A nanobody against a Clostridium perfringens nucleotidyltransferase domain

A glutamate stands out on one of the target's helices, offering a charged tip for hydrogen bonds in a site otherwise rich in isoleucines, leucines and tyrosines. It belongs to a nucleotidyltransferase domain-containing protein from Clostridium perfringens, and our binder is a nanobody.

The target sequence: MPFIINDFSVEKVKSFILKDIEYKQKKEQYNLELWMFGSALNKKNPNDIDILLLYPIETKDIKGIYEFKQYFKSNMEKYFNIDVDILLLSYEEENEINFKVKENCIFLF

The starting nanobody: QVQLQESGGGLVQAGGSLRLSCAASGSVHFFYRNDWDRQAPGKQRELVATITVFGLTAYADSVKGRFTISRDNAKNTVYLQMNSLKPEDTAVYYCNALVWSASDPDEFYWGQGTQVTVSS

Predicted structure:
């Protein structure tokens, strides 16, 4: 196997996000945050990548946020060849349950 | 697939009450988020009320204290209780649902709307 494609890392995910201006535009348009959690934080060869997508509960365009979620999931799965699971929570719900702390989430974008 | 059907609209005098229902049928796993939107003639669609998977709610400022969103998960039905209705509440009311699917991706559904008319 070529050694240049073998290891997964959180830094590769951050770099992937920064390559596409669409992610920055949608983050600003909808006031979004992306966080990573789950076993992929600690594995070279994870079975899946777990993403937390946070949005404000008062959003006027939940359909647009859903469409962004699907766009991000599809492109990330194609790039990494790994299944991507995205949990969609409002900031307000996350604050209530402390998901970021309990799951040791790492900020991506 | 999931189908959403609104009911409970109609004509009511100012100060009156209506209860809208949004019943989901089909292969529903569970609701991730349910919204009630409305659109008055010549105006843009606006969010009226939302309820999330954990039951956290949010309302437009124009309806706070008068409208209450609720959900009965056993019946796959979302409600909008509308009290102290004003002529300004006249609109077509739409329910929307984001349904979590075990097979990812999630699916977004919307109903066809129900007319609410509040006479002075």
């Amino acid at each position: 196997m070529p050694f240049i494609i073998n290891d997964f890392s959180v830094e590769k995910v951050k770099s992937f996000i920064l390559k596409d201006i669409e992610y920055k535009q949608k983050k600003e348009q909808y006031n979004l945050e992306l966080w990573m959690f789950g076993s992929a934080l600690n594995k070279k060869n994870p079975n899946d990548i777990d993403i937390l997508l946070l949005y404000p509960i008062e959003t006027k365009d939940i359909k647009g946020i859903y469409e962004f979620k699907q766009y991000f999931k599809s492109n990330m799965e194609k790039y990494f060849n790994i299944d991507v699971d995205i949990l969609l929570l409002s900031y307000e719900e996350e604050n209530e349950i402390n998901f970021k702390v309990k799951e040791n989430c790492i900020f991506l974008f | 697939q999931v189908q959403l059907q609104e009911s409970g609209g109609g004509l009511v005098q100012a100060g009156g009450s209506l209860r809208l229902s949004c019943a989901a049928s089909g292969s529903v796993h569970f609701f991730y988020r349910n919204d009630w939107d409305r659109q008055a003639p010549g105006k843009q669609r606006e969010l009226v009320a939302t309820i999330t998977v954990f039951g956290l709610t949010a309302y437009a400022d124009s309806v706070k204290g008068r409208f209450t969103i609720s959900r009965d998960n056993a019946k796959n039905t979302v409600y909008l209780q509308m009290n102290s209705l004003k002529p300004e509440d006249t609109a077509v009311y739409y329910c929307n649902a984001l349904v979590w699917s075990a097979s990812d991706p999630d699916e977004f559904y919307w109903g066809q709307g129900t007319q609410v008319t509040v006479s002075s």

All the structures and outcomes here are predictions from models, and none has been checked by experiment. Residues are numbered sequentially along each chain, without an antibody numbering scheme.

That glutamate is the target's Glu93. At the start, the nanobody's CDR2 loop surrounds it with Thr52, Phe54 and Leu56. Arg33 of CDR1 reaches the target's Tyr55, Ile57 and Ile62, while Leu98 and Phe108 of CDR3 meet the helix carrying the target's Tyr66. Each mutant is made from the best design so far, the current lead, and compared with it.

We begin with threonine in place of Asp104 in CDR3, which is predicted to leave the stability of the complex about the same. Neither side chain makes a lasting contact with the target. Elsewhere, the binder's Arg33 gains a hydrogen bond to the backbone of the target's Thr59, without evident benefit. The starting design remains the current lead.

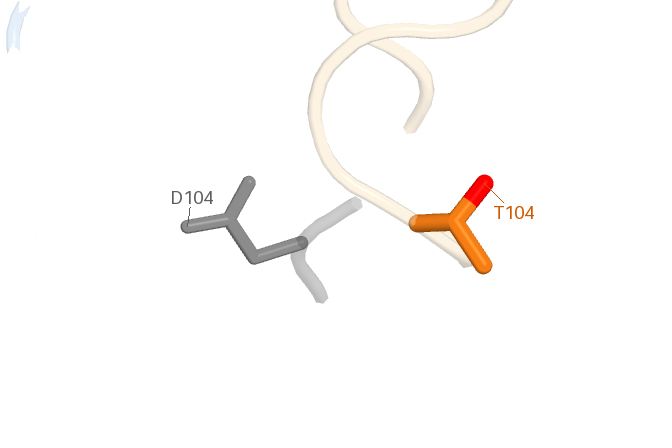
Threonine in place of Asp104, with the old binder laid onto the new pose and no target residue near enough to draw; close-ups show old side chains in gray, new ones in orange and target residues in blue. Throughout, dashed lines are the polar contacts of just the one model drawn; the text follows the consensus of the predictions, so the two can differ.

Asparagine in place of Ala58 in CDR2 is predicted to stabilize the complex. Alanine touches only the target's Ile57, whereas asparagine also reaches Glu58. The binder's framework Leu47 now rests against the target's Lys60, and Arg33 trades its hydrogen bond to Tyr55 for one to the Thr59 backbone, while Thr50 leaves Ile57. A small, neutral amide seems to suit this target loop, and the mutant becomes the current lead.

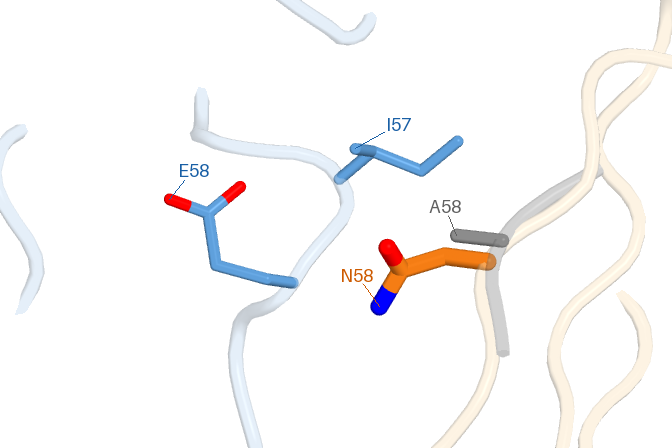
Asparagine in place of Ala58, with the target's Ile57 and Glu58.

With aspartate in place of that new Asn58, the prediction is a strongly destabilized complex. The mutant has no reliable binding arrangement, so we cannot follow its contacts. Aspartate is nearly the same shape as asparagine, which suggests that the trouble is a negative charge beside the target's Glu58. Asparagine stays.

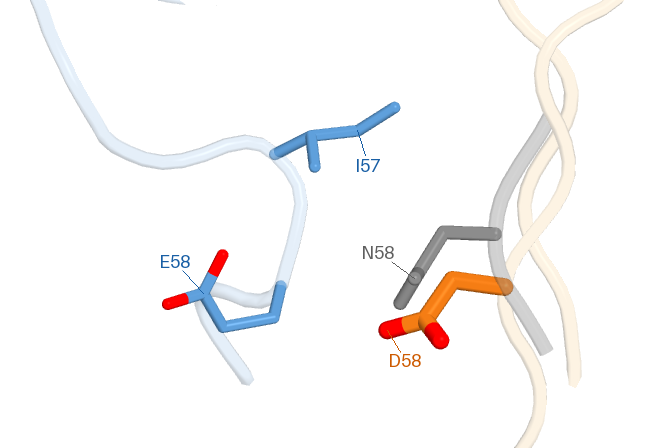
Aspartate in place of Asn58, with the target's Ile57 and Glu58.

The next mutant has leucine in place of both Thr52 in CDR2 and Asp106 in CDR3, and the pair is predicted to destabilize the complex. Leu52 still lies against the target's Ile57 and Glu93 but cannot make threonine's hydrogen bond to Glu93, and the backbone of the binder's Phe54 loses its bond there too. Arg33 switches back from Thr59 to Tyr55. Leu106 reaches the target's Lys69 and Leu88, where aspartate only grazed Tyr66. This mutant cannot separate the two effects, and neither change is kept.

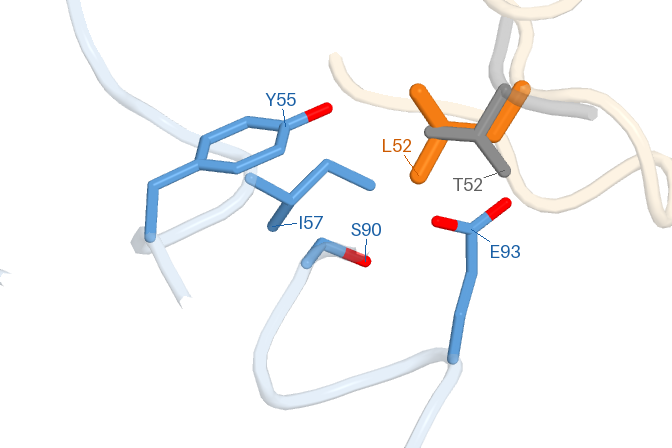
Leucine in place of Thr52, with the target's Tyr55, Ile57, Ser90 and Glu93.

Serine in place of Leu98 in CDR3 is predicted to destabilize the complex severely. Leucine lies against the target's Tyr66, and with serine the model cannot place the nanobody with any certainty. A short, polar side chain probably leaves that aromatic ring without a hydrophobic partner. We keep leucine.

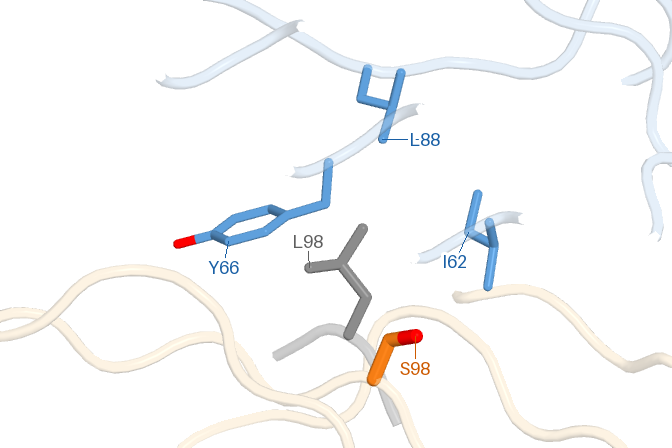
Serine in place of Leu98, with the target's Ile62, Tyr66 and Leu88.

Now take tyrosine in place of Trp100 together with aspartate in place of Pro105, both in CDR3. The complex is predicted to be stabilized. Neither position holds a steady contact with the target before or after, so the contacts do not explain the gain. The loop's shape may be involved, but we cannot credit either change alone. Both pass into the current lead.

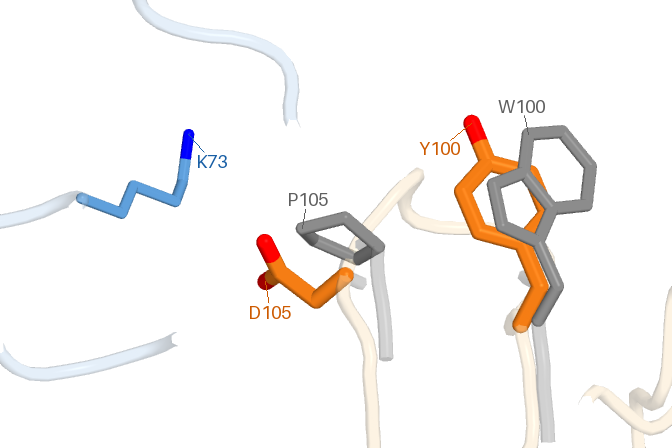
Tyrosine in place of Trp100 and aspartate in place of Pro105, with the target's Lys73.

Glutamine in place of Leu56 in CDR2 is predicted to destabilize the complex. In the current lead, leucine lies across the target's Glu92, Glu93 and Glu96. Glutamine stays against the first two and forms hydrogen bonds to their backbone, but loses Glu96. Glutamates have hydrocarbon stems as well as charged tips, and covering those stems may be worth more here than the added bonds. Leucine remains.

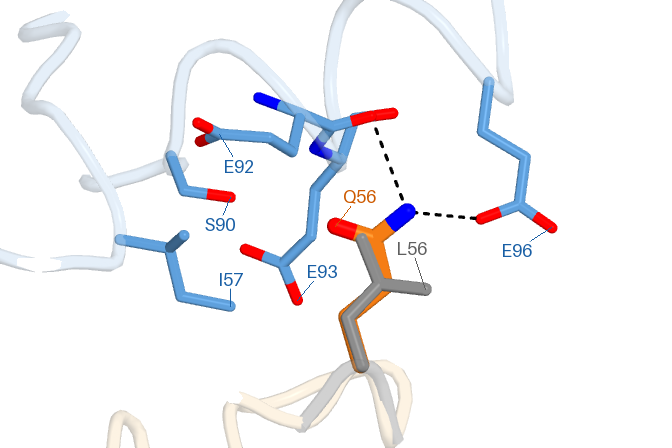
Glutamine in place of Leu56, with the target's Ile57, Ser90, Glu92, Glu93 and Glu96.

One position along, isoleucine in place of the binder's Thr57 gives a predicted destabilization. Both side chains merely brush the target's Ile57, so the extra hydrophobic surface finds no real partner. The contacts offer no clear reason for the loss, and the change is dropped.

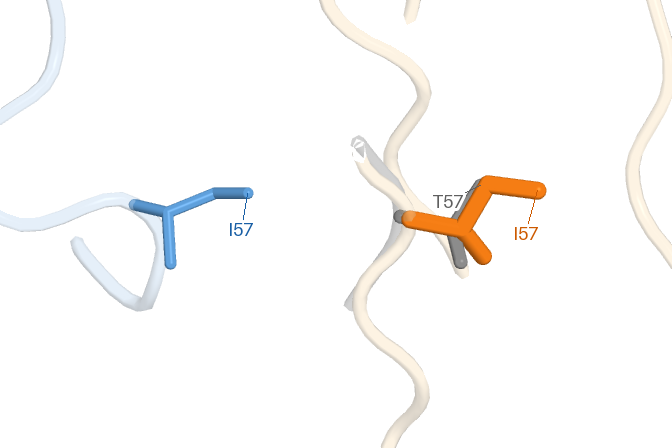
Isoleucine in place of the binder's Thr57, with the target's Ile57.

Leucine in place of Thr52, this time alone, is predicted to destabilize the complex greatly. Again it touches the target's Ile57 and Glu93 without threonine's hydrogen bond. The binder's Leu47 also comes away from the target's Lys60, and Asn58 from Glu58. Both mutants with Leu52 suggest that a small hydroxyl-bearing side chain suits the space beside Glu93 better than a bulkier nonpolar one. Threonine stays.

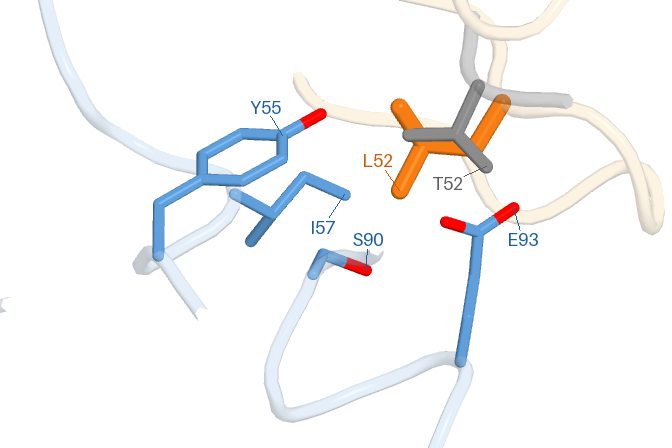
Leucine in place of Thr52 as a single change, with the target's Tyr55, Ile57, Ser90 and Glu93.

For methionine in place of Asn58, the prediction is a large destabilization. Methionine meets the same target residues, Ile57 and Glu58, but the binder's Leu47 loses its contact with Lys60. Having seen alanine, aspartate and methionine here, we can infer that the position favors modest reach and polarity without a negative charge. The current lead keeps asparagine.

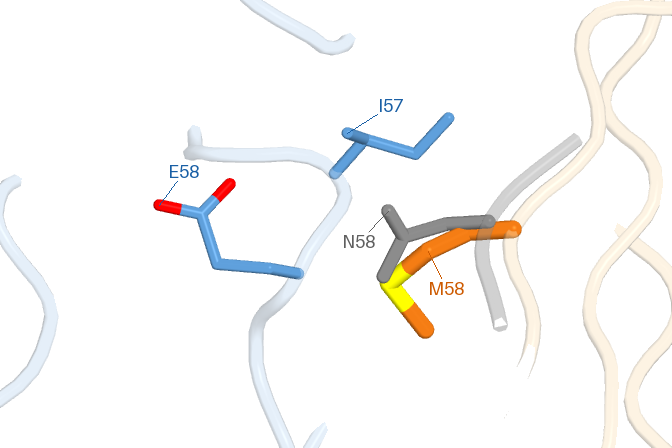
Methionine in place of Asn58, with the target's Ile57 and Glu58.

Leucine in place of Phe54 in CDR2 is predicted to stabilize the complex. Phenylalanine lies against the target's Leu89, Glu93 and Ile97. Leucine gives up Leu89, keeps the other two and preserves the backbone hydrogen bond to Glu93. The loss of a contact does not explain a gain, though the smaller side chain may sit more comfortably against the helix. This mutant takes over as the current lead.

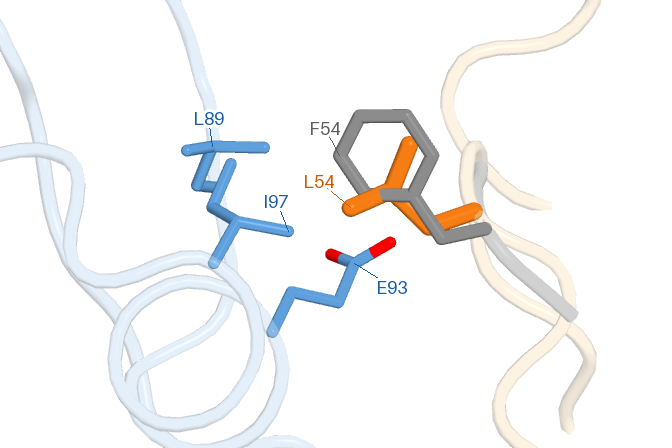
Leucine in place of Phe54, with the target's Leu89, Glu93 and Ile97.

In CDR1, tryptophan in place of Arg33 is predicted to destabilize the complex markedly. Arginine rests on the target's Tyr55 and Ile62 while hydrogen bonding to the backbone of Ile57 and Thr59. Tryptophan touches Tyr55, Thr59 and Ile62 but makes neither bond, and the binder's Leu47 slips off Lys60. The target loop appears to need arginine's combination of a long stem and a tip that donates hydrogen bonds, which we retain.

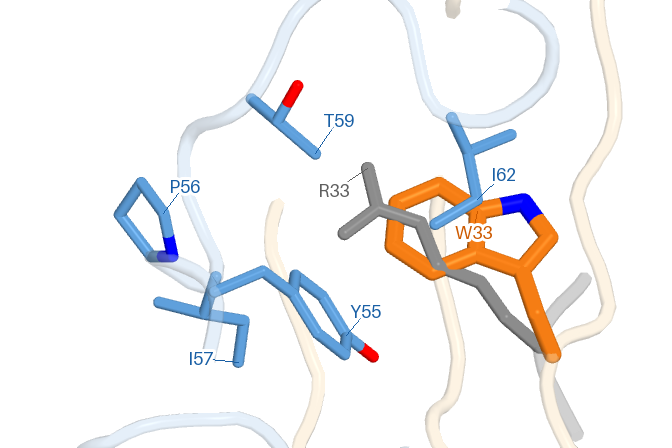
Tryptophan in place of Arg33, with the target's Tyr55, Pro56, Ile57, Thr59 and Ile62.

A strong destabilization is the prediction for tyrosine in place of Asp106. In the current lead, this CDR3 aspartate now forms a salt bridge with the target's Lys69, and its backbone hydrogen bonds to Tyr66. Tyrosine keeps the backbone bond and lies against both residues, while the binder's Leu54 picks up Glu96. The added contact apparently cannot make up for the lost charge pair, so aspartate stays.

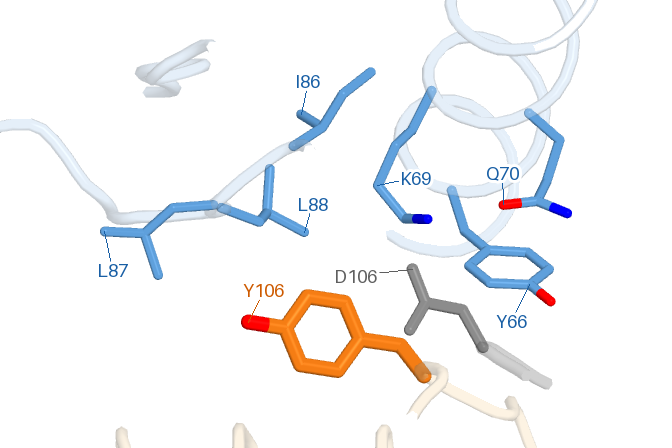
Tyrosine in place of Asp106, with the target's Tyr66, Lys69, Gln70 and Leu88 among the residues shown.

With isoleucine in place of Leu98, the complex is predicted to be about as stable as before. Isoleucine keeps the target's Tyr66 and adds Ile62. The binder's Asp106 draws against Lys69, but Phe108 loses Ile62 and Leu47 loses Lys60. Set beside serine, this suggests that hydrophobic bulk matters here more than exact branching. The current lead is unchanged.

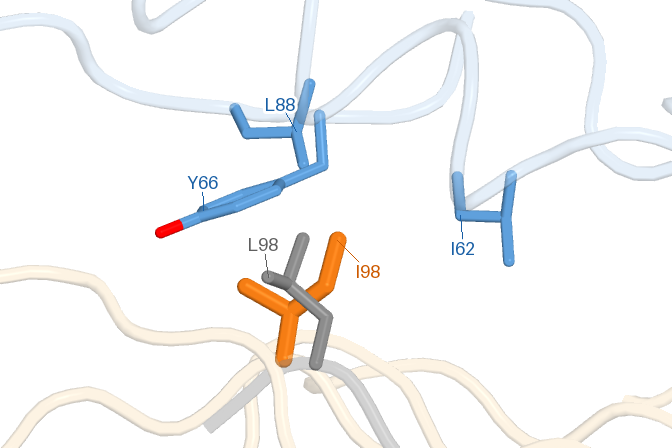
Isoleucine in place of Leu98, with the target's Ile62, Tyr66 and Leu88.

Isoleucine in place of Phe108 in CDR3 is predicted to destabilize the complex. Both side chains touch the target's Ile62, Lys63 and Tyr66, so the partners alone do not explain the difference. A broad, flat ring may simply cover this helix face better than a branched chain does. We stay with phenylalanine.

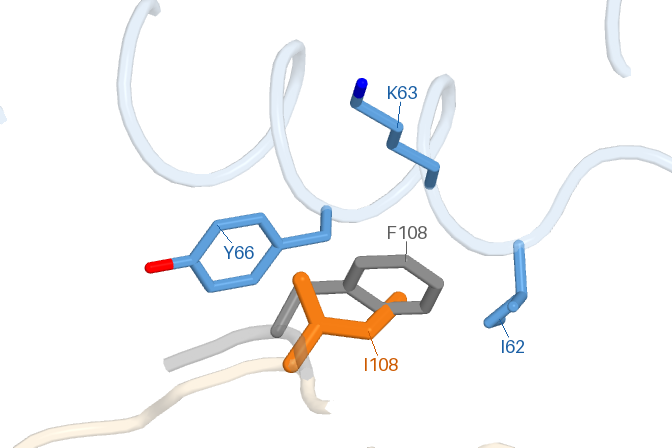
Isoleucine in place of Phe108, with the target's Ile62, Lys63 and Tyr66.

Serine in place of Asp35 in CDR1 brings a large predicted destabilization. Aspartate only skims the target's Ile62, and serine has no persistent contact, which is too small a difference to account for the result. Aspartate might support the nanobody's own structure, perhaps by positioning nearby Arg33, but that is conjecture. The change is set aside.

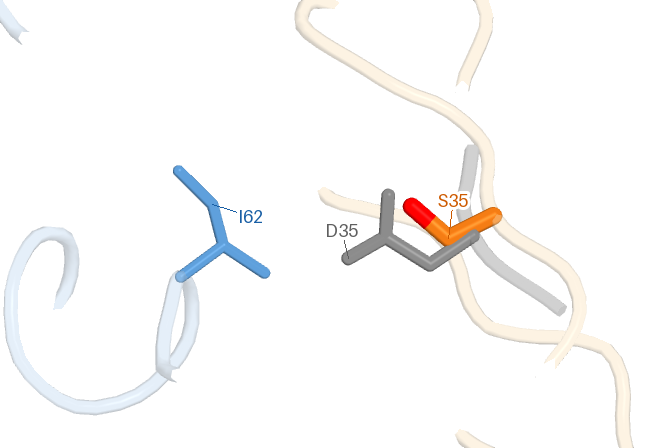
Serine in place of Asp35, with the target's Ile62.

Combining serine in place of Asp35 with histidine in place of Phe108 is predicted to destabilize the complex heavily. No dependable arrangement emerges, so we cannot tell what becomes of phenylalanine's contacts with the target's Ile62, Lys63 and Tyr66. Since Ser35 alone already carries a large predicted cost, we learn little about histidine itself. Neither change goes forward.

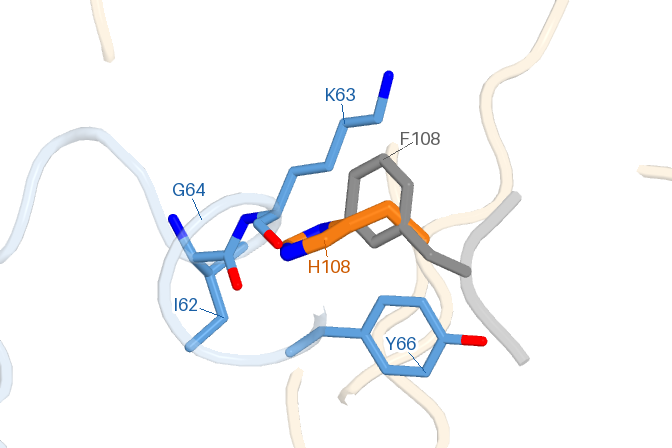
Histidine in place of Phe108, with the mutant laid onto the earlier design's pose and the target's Ile62, Lys63, Gly64 and Tyr66 shown.

Back in CDR2, valine in place of Leu56 is predicted to destabilize the complex sharply. The shorter side chain touches the target's Ile57 and Glu93 but no longer reaches Glu92 or Glu96. Glutamine lost Glu96 too, so the position seems to need both leucine's length and its nonpolar end to span these glutamates. Leucine is retained.

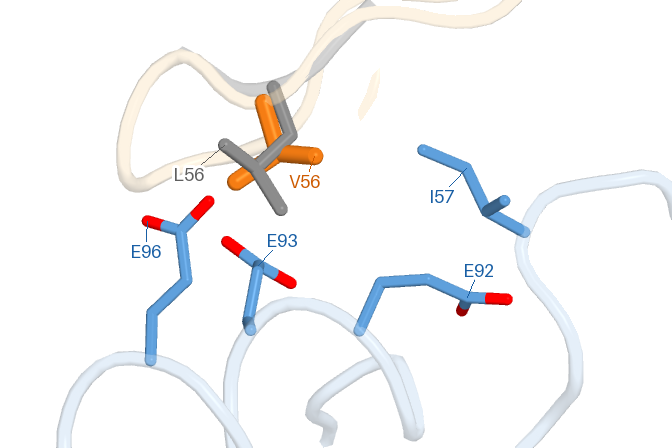
Valine in place of Leu56, with the target's Ile57, Glu92, Glu93 and Glu96.

Glycine in place of Val53 in CDR2 is predicted to stabilize the complex. Either residue hydrogen bonds to the target's Glu93 through its backbone, an interaction that needs no side chain. Farther off, the binder's Asp106 comes to rest against Lys69. Glycine may let the loop turn around Glu93 with less strain, although the contacts do not establish this. The mutant becomes the current lead.

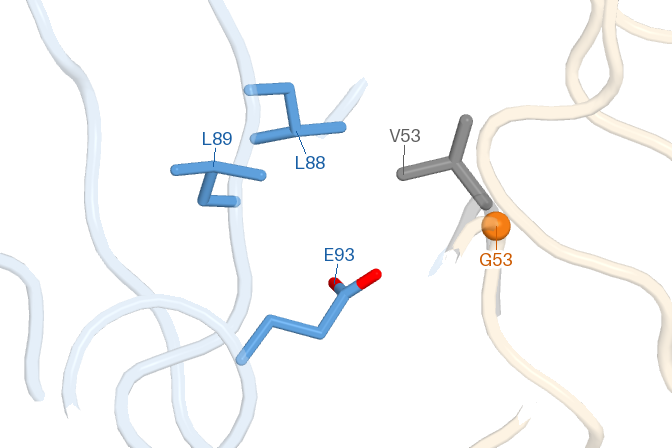
Glycine in place of Val53, with the target's Leu88, Leu89 and Glu93.

That design is the best overall. It carries Gly53, Leu54, Asn58, Tyr100 and Asp105, and is predicted to form a far more stable complex than the starting nanobody, with a confidently modelled interface.

The final nanobody: QVQLQESGGGLVQAGGSLRLSCAASGSVHFFYRNDWDRQAPGKQRELVATITGLGLTNYADSVKGRFTISRDNAKNTVYLQMNSLKPEDTAVYYCNALVYSASDDDEFYWGQGTQVTVSS

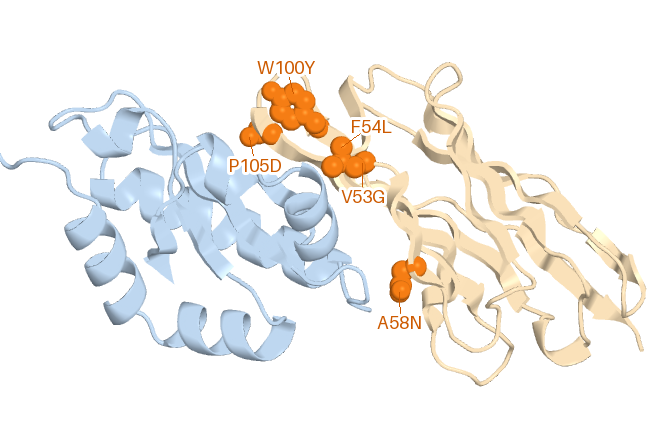
The whole final complex, with the target in pale blue, the binder in pale orange and the side chains that differ from the start as orange spheres.

So what does this target want from a binder? Around its Glu93, the predictions favor a compact CDR2 that supplies hydrogen bonds from the Thr52 hydroxyl and the backbone of Gly53 and Leu54. They favor leucine at binder position 54, against the target's Ile97, and at position 56, across the stems of Glu92, Glu93 and Glu96. Along the target loop from Ile57 to Lys60, they favor Arg33 bonding to the backbone and a small neutral amide at binder position 58, with framework Leu47 alongside.

On the helix bearing the target's Tyr66, the predictions favor leucine or isoleucine at binder position 98, phenylalanine at 108 and aspartate at 106 to pair with Lys69. They also favor keeping the binder's Asp35 and Thr57, and the Tyr100 and Asp105 pair, for reasons the contacts leave open. They argue against a negative charge or a long nonpolar chain at binder position 58, a shorter or polar side chain at 56, serine at 98, and trading the polar partners at 33, 52 or 106 for hydrophobic bulk.